Designing a minibinder against hydroxysteroid dehydrogenase like 2

Our target was hydroxysteroid dehydrogenase like 2, a member of the short-chain dehydrogenase/reductase family. The site was a short strand with its neighboring loops and helices, and the binder was a strand-rich chain of 94 residues. All structures and binding outcomes here were computed, and none came from an assay.

The target sequence: IKLITLVTGIDILVNNASAISLTNTMDTPTKKVDLMMNVNTRGTYLTSKACVPFLKKSKIAHILNLSPPLNLNPVWFKQHCAYTIAKYGMSMCVLGMAEEFKGEIAVNALWPKTAIHTAAMDMLGGSGVESQCRKVEIIADAAYSIFKK

The starting binder: DRRVVVVPEADDADVVKVTIFERDFDDDDGRKRVFLLPLNNDVPVNVSIFRPDDKNGDFTFAVVFFDDDDDRFRIFVFKYDGKTGRPSLFNKEV

The predicted pose of the binder on its target:
Amino acid sequence: IKLITLVTGIDILVNNASAISLTNTMDTPTKKVDLMMNVNTRGTYLTSKACVPFLKKSKIAHILNLSPPLNLNPVWFKQHCAYTIAKYGMSMCVLGMAEEFKGEIAVNALWPKTAIHTAAMDMLGGSGVESQCRKVEIIADAAYSIFKK
Amino acid sequence: DRRVVVVPEADDADVVKVTIFERDFDDDDGRKRVFLLPLNNDVPVNVSIFRPDDKNGDFTFAVVFFDDDDDRFRIFVFKYDGKTGRPSLFNKEV
């Protein structure tokens, strides 16, 4: 991560980590748990940490994590507990870092609710490819909206 | 001022797709570029947005991956040539 020091400037960091296994506790291999934790939670934390010194130099500094709102209703954990923990770790980074860097770096979460419902139905119906292609453009549009402010 | 959004995503098992969106906020004009990295089993971690220099539109960007086989993060730093629109590998950490 030390090679980030070679970057000439950064205004917005987007943490788009997505290691996923929608399996219950007994069906989730330890290696898969480690992957989800390392990519989603640990990756978001360490990349954000490495970028902070450069983000502080920007007048419009933002960290944007693609992670769900924190909702502790057990229904969101019941069928895929390890995945939910790993994604909630990204949102907990938002919670802590937004306060820590207040006035210097804006830290926010983004979770496209409409894409969740449509993608599930489209994947079952065979149109999930189009939904996946548009995911990149949704992320880009959100980032550009921050710049326009 | 121009800003560039760099979005890596896993495509198939052996390839990572990197999409570069370049827009000028003053004109609301933009262009899109896509290139592929031959990376096996690497999972992209982040997207970064960089400010190109004013002279040539050049900048450096980094993409971060997690290598599940080695349990370590990999970082690739690229130079973007604003005149040609071509990224080239500048450095890596493995």
């Amino acid at each position: 991560i030390k090679l980030i020091t070679l970057v000439t400037g950064i205004d917005i960091l987007v943490n788009n980590a997505s290691a996923i296994s929608l399996t219950n506790t007994m069906d989730t291999p330890t290696k898969k748990v480690d992957l989800m934790m390392n990519v989603n939670t640990r990756g978001t934390y360490l990349t954000s940490k490495a970028c902070v010194p450069f983000l502080k130099k920007s007048k419009i500094a933002h960290i944007l994590n693609l992670s769900p709102p924190l909702n502790l209703n057990p229904v969101w954990f019941k069928q895929h507990c390890a995945y939910t923990i790993a994604k909630y770790g990204m949102s907990m980074c938002v919670l802590g870092m937004a306060e820590e860097f207040k006035g210097e770096i804006a830290v926010n979460a983004l979770w496209p609710k409409t894409a969740i419902h449509t993608a599930a139905m489209d994947m079952l119906g065979g149109s999930g490819v189009e939904s996946q292609c548009r995911k990149v453009e949704i992320i880009a549009d959100a980032a550009y909206s921050i710049f326009k402010k | 001022d121009r800003r560039v959004v760099v979005v890596p995503e896993a495509d198939d098992a052996d390839v990572v797709k990197v999409t570069i969106f370049e827009r000028d906020f003053d004109d609301d004009d933009g262009r899109k570029r896509v290139f592929l990295l031959p990376l096996n089993n690497d999972v992209p971690v982040n997207v970064s947005i960089f400010r190109p220099d004013d002279k040539n539109g050049d900048f450096t960007f980094a993409v971060v991956f997690f290598d599940d086989d080695d349990d370590r993060f990999r970082i690739f730093v690229f130079k973007y040539d604003g005149k040609t629109g071509r990224p080239s590998l500048f450095n890596k950490e493995v």

At the start, binder residues 45 to 49 ran alongside target residues 11 to 17, joined by backbone hydrogen bonds. Each mutant was built on the best design so far and compared with it.

We began with I49A and D68N, and the complex was predicted to be tighter. Binder Ala49 kept isoleucine's backbone bonds to target Asp11 and Ile12 and added contact with Phe147. In a binder loop, Asn68 traded a salt bridge to target Lys31 for a hydrogen bond. A smaller residue may have let the paired strands settle, though either mutation could have been responsible. Both were kept.

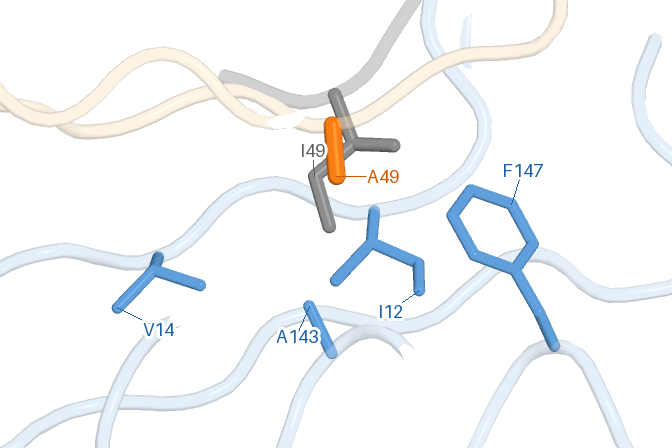
I49A near target Ile12, Val14, Ala143 and Phe147, with the old side chain gray, the new one orange and target residues blue. Only one of the repeated predictions is pictured each time, with dashes for its possible hydrogen bonds; a bond that most other predictions lack is treated as absent in the text.

Honestly, the V47S mutant looked like a big improvement in predicted binding. Valine, in the binder's pairing strand, had rested against target Val14. Serine preserved the backbone bond there and added hydrogen bonding to target Asn16, suggesting that a small polar group suited this spot. It was carried forward.

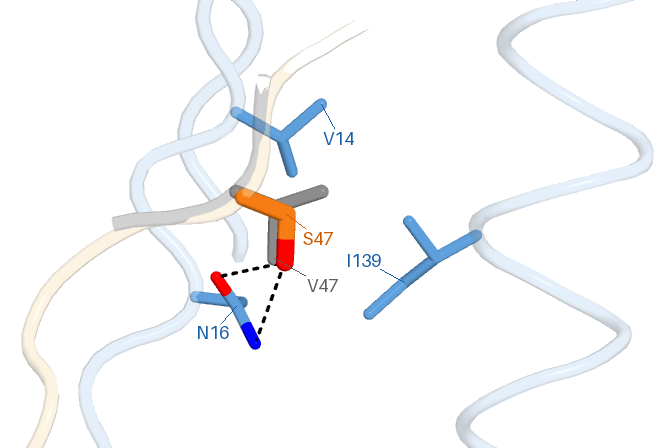
V47S near target Val14, Asn16 and Ile139.

In the variant with P8L and T19N, the modelled bond with the target was weaker. Leu8, in the binder's first strand, made a backbone hydrogen bond to target Asn16, which proline had only grazed. Binder Asn19 lay against target Val136, as threonine had. These contacts did not explain the loss, and we dropped the pair.

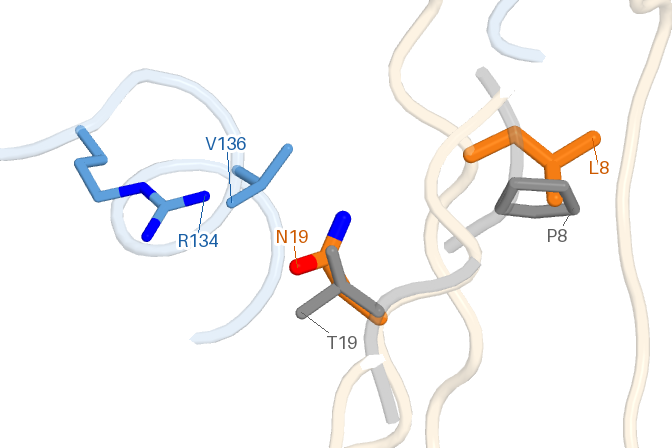
T19N and P8L, with target Arg134 and Val136.

With N46S and A49I, the predicted interaction was badly undermined. Binder Ser46 touched target Asn15 but gave up asparagine's contacts with Leu13 and Thr47. Binder Ile49 held the backbone pairing without alanine's packing against target Ile12 and Phe147, and binder Ser47 lost its bonds to Asn16. The strand seemed to fit less well, so neither mutation stayed.

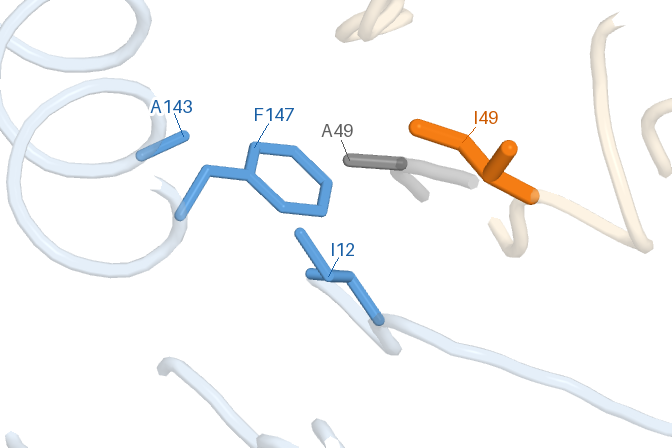
A49I near target Ile12, Ala143 and Phe147.

The complex bearing P52G and F73Y was likely much looser. Glycine, on the pairing strand, lost proline's faint contact with target Thr8. On the binder's sixth strand, Tyr73 gained hydrogen bonds to target Asn38, Arg42 and Gly43 but left Leu46. Perhaps burying a hydroxyl was costly, or glycine made the strand too flexible. We discarded both.

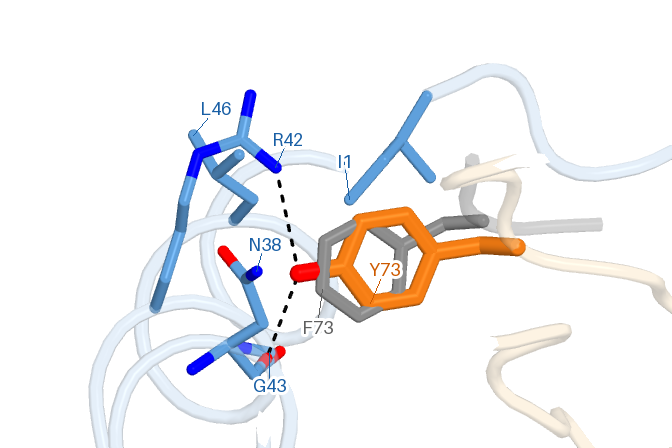
F73Y near target Ile1, Asn38, Arg42, Gly43 and Leu46.

The V7I and I75T mutant looked like a step forward in the predictions. Ile7, in the binder's first strand, extended valine's contacts with target Val136 and Ile139 to Ala140, plausibly filling that hydrophobic surface better. Binder Thr75 touched target Leu3, where isoleucine had touched Ile1. Their contributions could not be separated, and both were retained.

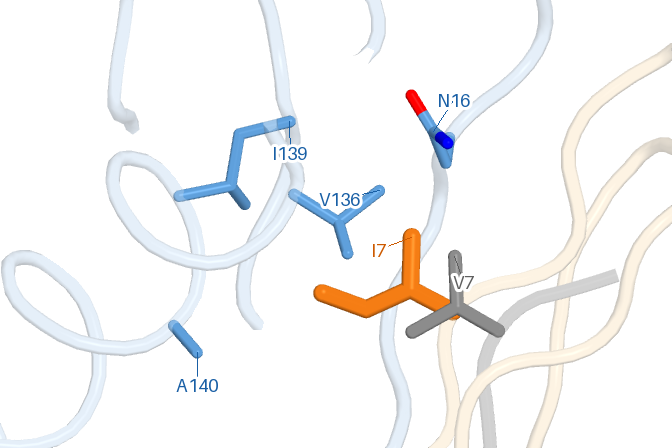
V7I near target Asn16, Val136, Ile139 and Ala140.

In the A62D and F73I variant, predicted binding was far weaker. No reliable bound arrangement emerged, leaving no new contacts to inspect. Binder Phe73 had covered target Ile1, Arg42, Gly43 and Thr47, while Ala62, in the fifth strand, had made no lasting contact. Losing the ring or adding a charge might have done the damage. The pair was rejected.

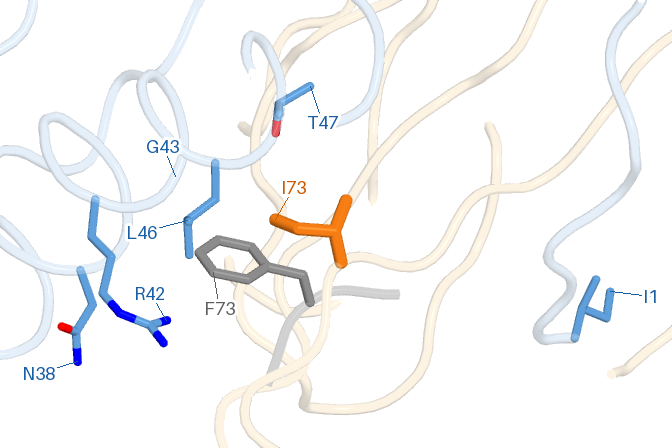
F73I with target Ile1, Asn38, Arg42, Gly43, Leu46 and Thr47.

Due to V5Q and F66N, the computed interaction was severely weakened, and the binder's placement was again uncertain. Its Val5 had sat against target Tyr144 and Phe147, and its Phe66 against Leu35, Asn38 and Val39. Polar amides probably served these largely greasy patches poorly, and we kept neither.

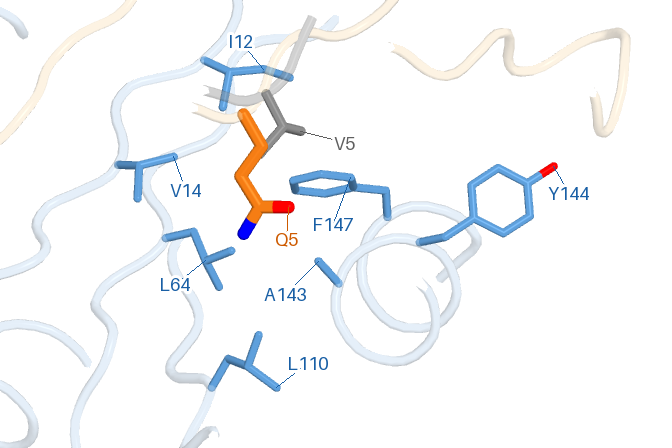
V5Q with target residues including Ile12, Val14, Ala143, Tyr144 and Phe147.

With K32Y and V45S, the complex was predicted to be far looser. The binder shifted on the target. Its Tyr32, in the third strand, met target Cys133 in place of lysine's salt bridge to Glu137. Its Ser45 only brushed target Val39, losing valine's backbone bonds to Asn16 and Ala17. Serine favors strands less than valine does, which may have frayed the pairing. Both were set aside.

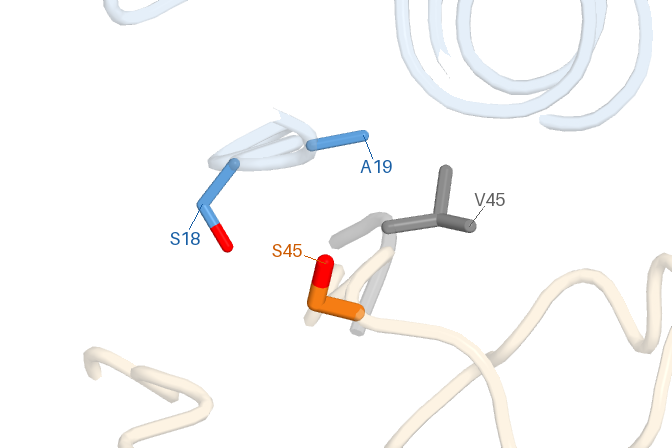
V45S near target Ser18 and Ala19, with the old binder laid onto the new pose.

The D11R and A49I mutant looked like a long step backward in modelled binding. The binder's Asp11 had no stable partner, and arginine hardly reached target Val129. Binder Ile49 made the same backbone bonds as alanine, although contacts shifted at neighboring Phe50 and Arg51. Isoleucine here had now accompanied a loss twice, hinting at crowding without isolating it. Neither mutation survived.

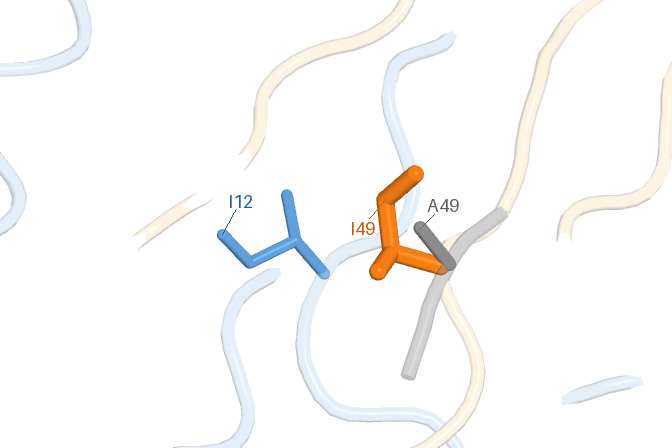
A49I beside target Ile12.

In the V43Y variant, the bond with the target was predicted to be about as strong as before. Tyrosine, early in the pairing strand, kept valine's contact with target Val39 and also reached Leu35. There was apparently room for a ring but no reward for it, so valine remained.

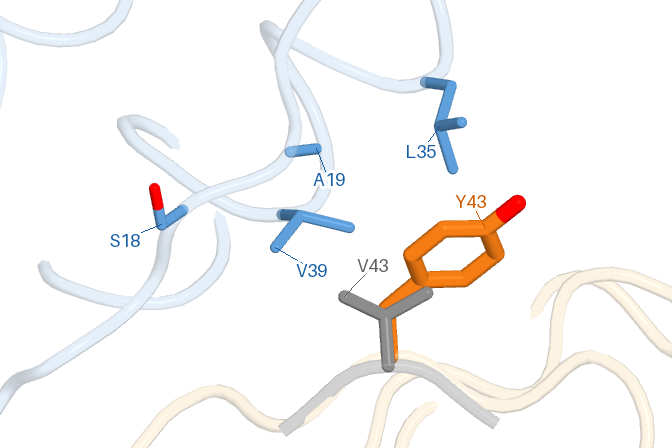
V43Y near target Ser18, Ala19, Leu35 and Val39.

With D11V and R23F, the predicted interaction was reinforced. Binder residue 11 still had no consistent target contact. In the binder's second strand, Arg23 had touched target Tyr144 and formed a salt bridge with Asp141. Phenylalanine surrendered that bridge but nestled among Ala120, Met123, Leu124, Ala140, Tyr144 and Phe147. This hydrophobic burial was the likelier cause, though it was not tested alone. Both mutations went forward.

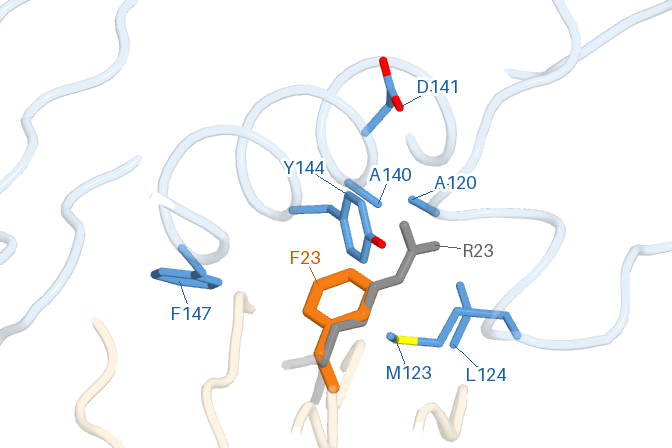
R23F among target Ala120, Met123, Leu124, Ala140, Asp141, Tyr144 and Phe147.

The complex carrying V4W and N46L was likely much looser. Binder Trp4, like valine before it, scarcely met the target. Binder Leu46 still lay against target Asn15 and Thr47 but could not make asparagine's hydrogen bonds to them, which may have left polar groups unsatisfied. We dropped both.

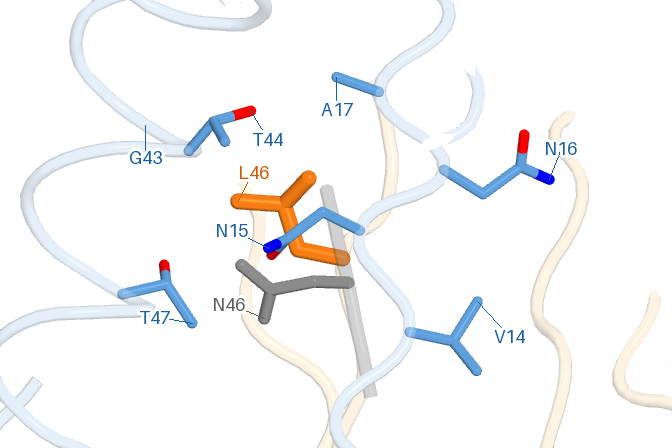
N46L near target Asn15, Asn16, Ala17, Gly43 and Thr47.

Honestly, the I7V and S47M mutant looked like a major setback in the predictions. Binder Val7 touched target Val136 and Ile139, just as isoleucine did. Binder Met47 kept its backbone bond and added packing against target Val14 and Ile139, while binder Pro8 lost a hydrogen bond to Asn16. Since serine had also outdone valine at 47, space there was plausibly limited. The pair was discarded.

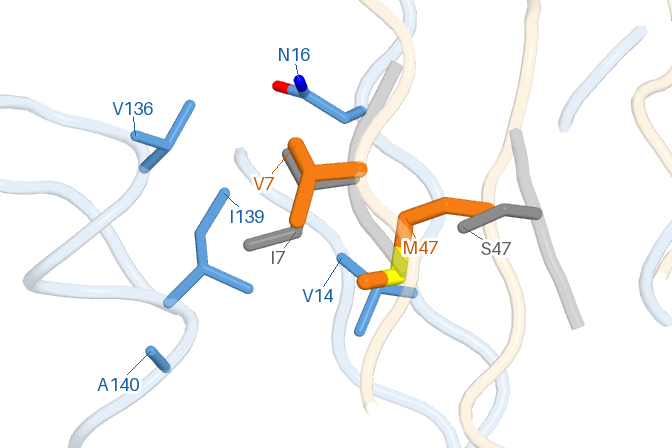
I7V and S47M near target Val14, Asn16, Val136, Ile139 and Ala140.

In the F25K variant, computed binding was weaker. Phenylalanine, in a binder loop, had covered target Met123, Tyr144, Phe147 and Lys148, whereas lysine only skimmed the like-charged Lys148. Binder Phe21 and Phe23 lost contacts too, suggesting that the rings worked as a cluster. Phe25 stayed.

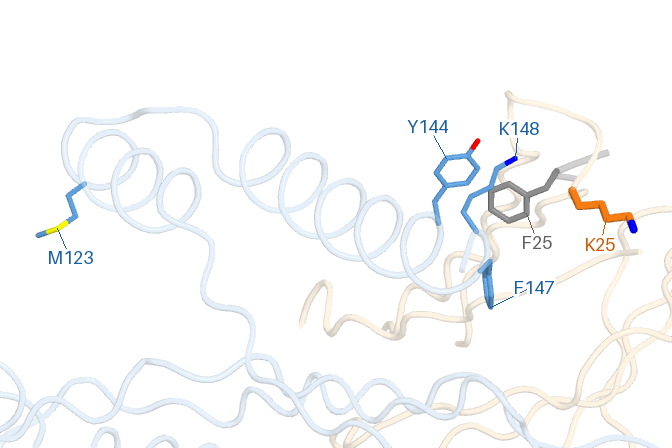
F25K near target Met123, Tyr144, Phe147 and Lys148.

Due to N68D and T75I, the predicted interaction was greatly undermined. Binder Asp68 touched target Leu35, as asparagine had, without regaining the original salt bridge. Binder Ile75 lost threonine's contact with target Leu3, and the phenylalanine cluster lost contacts with Met123 and Leu124. The local changes only partly explained so large a drop, and both reversions were rejected.

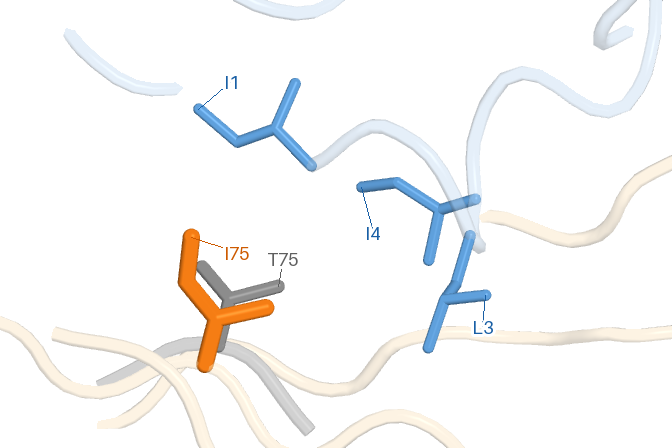
T75I near target Ile1, Leu3 and Ile4.

The best design overall thus carried V7I, D11V, R23F, V47S, I49A, D68N and I75T. It was predicted to bind far better than the start, with a confidently modelled interface.

Its sequence: DRRVVVIPEAVDADVVKVTIFEFDFDDDDGRKRVFLLPLNNDVPVNSSAFRPDDKNGDFTFAVVFFDNDDDRFRTFVFKYDGKTGRPSLFNKEV

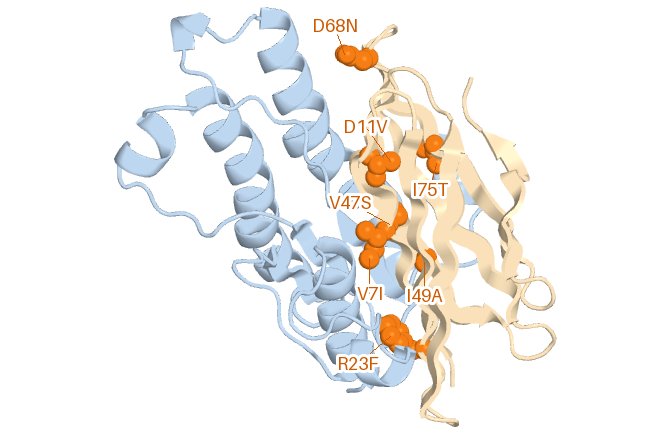
The final complex, with the target pale blue, the binder pale orange and side chains that differ from the start as orange spheres.

So what did this target want? The predictions favored a binder strand paired with target residues 11 to 17, carrying Val45, a hydrogen-bonding Asn46, and small residues at 47 and 49. Serine at 47 had the clearest support, although its bond to Asn16 was absent from the final model.

On one flank, they favored binder Phe21, Phe23 and Phe25 over the hydrophobic surface around target Met123, Leu124, Tyr144 and Phe147, with aliphatic Val5 and Ile7 nearby and Lys32 facing target Glu137. On the other, they favored binder Phe66 and Phe73 against the helix spanning target Leu35 to Gly43, along with Asn68 and Thr75. Much of this rested on paired mutations, but the things to avoid appeared to be bulk at 47 and 49, loss of strand pairing, and polar or charged replacements for the hydrophobic anchors.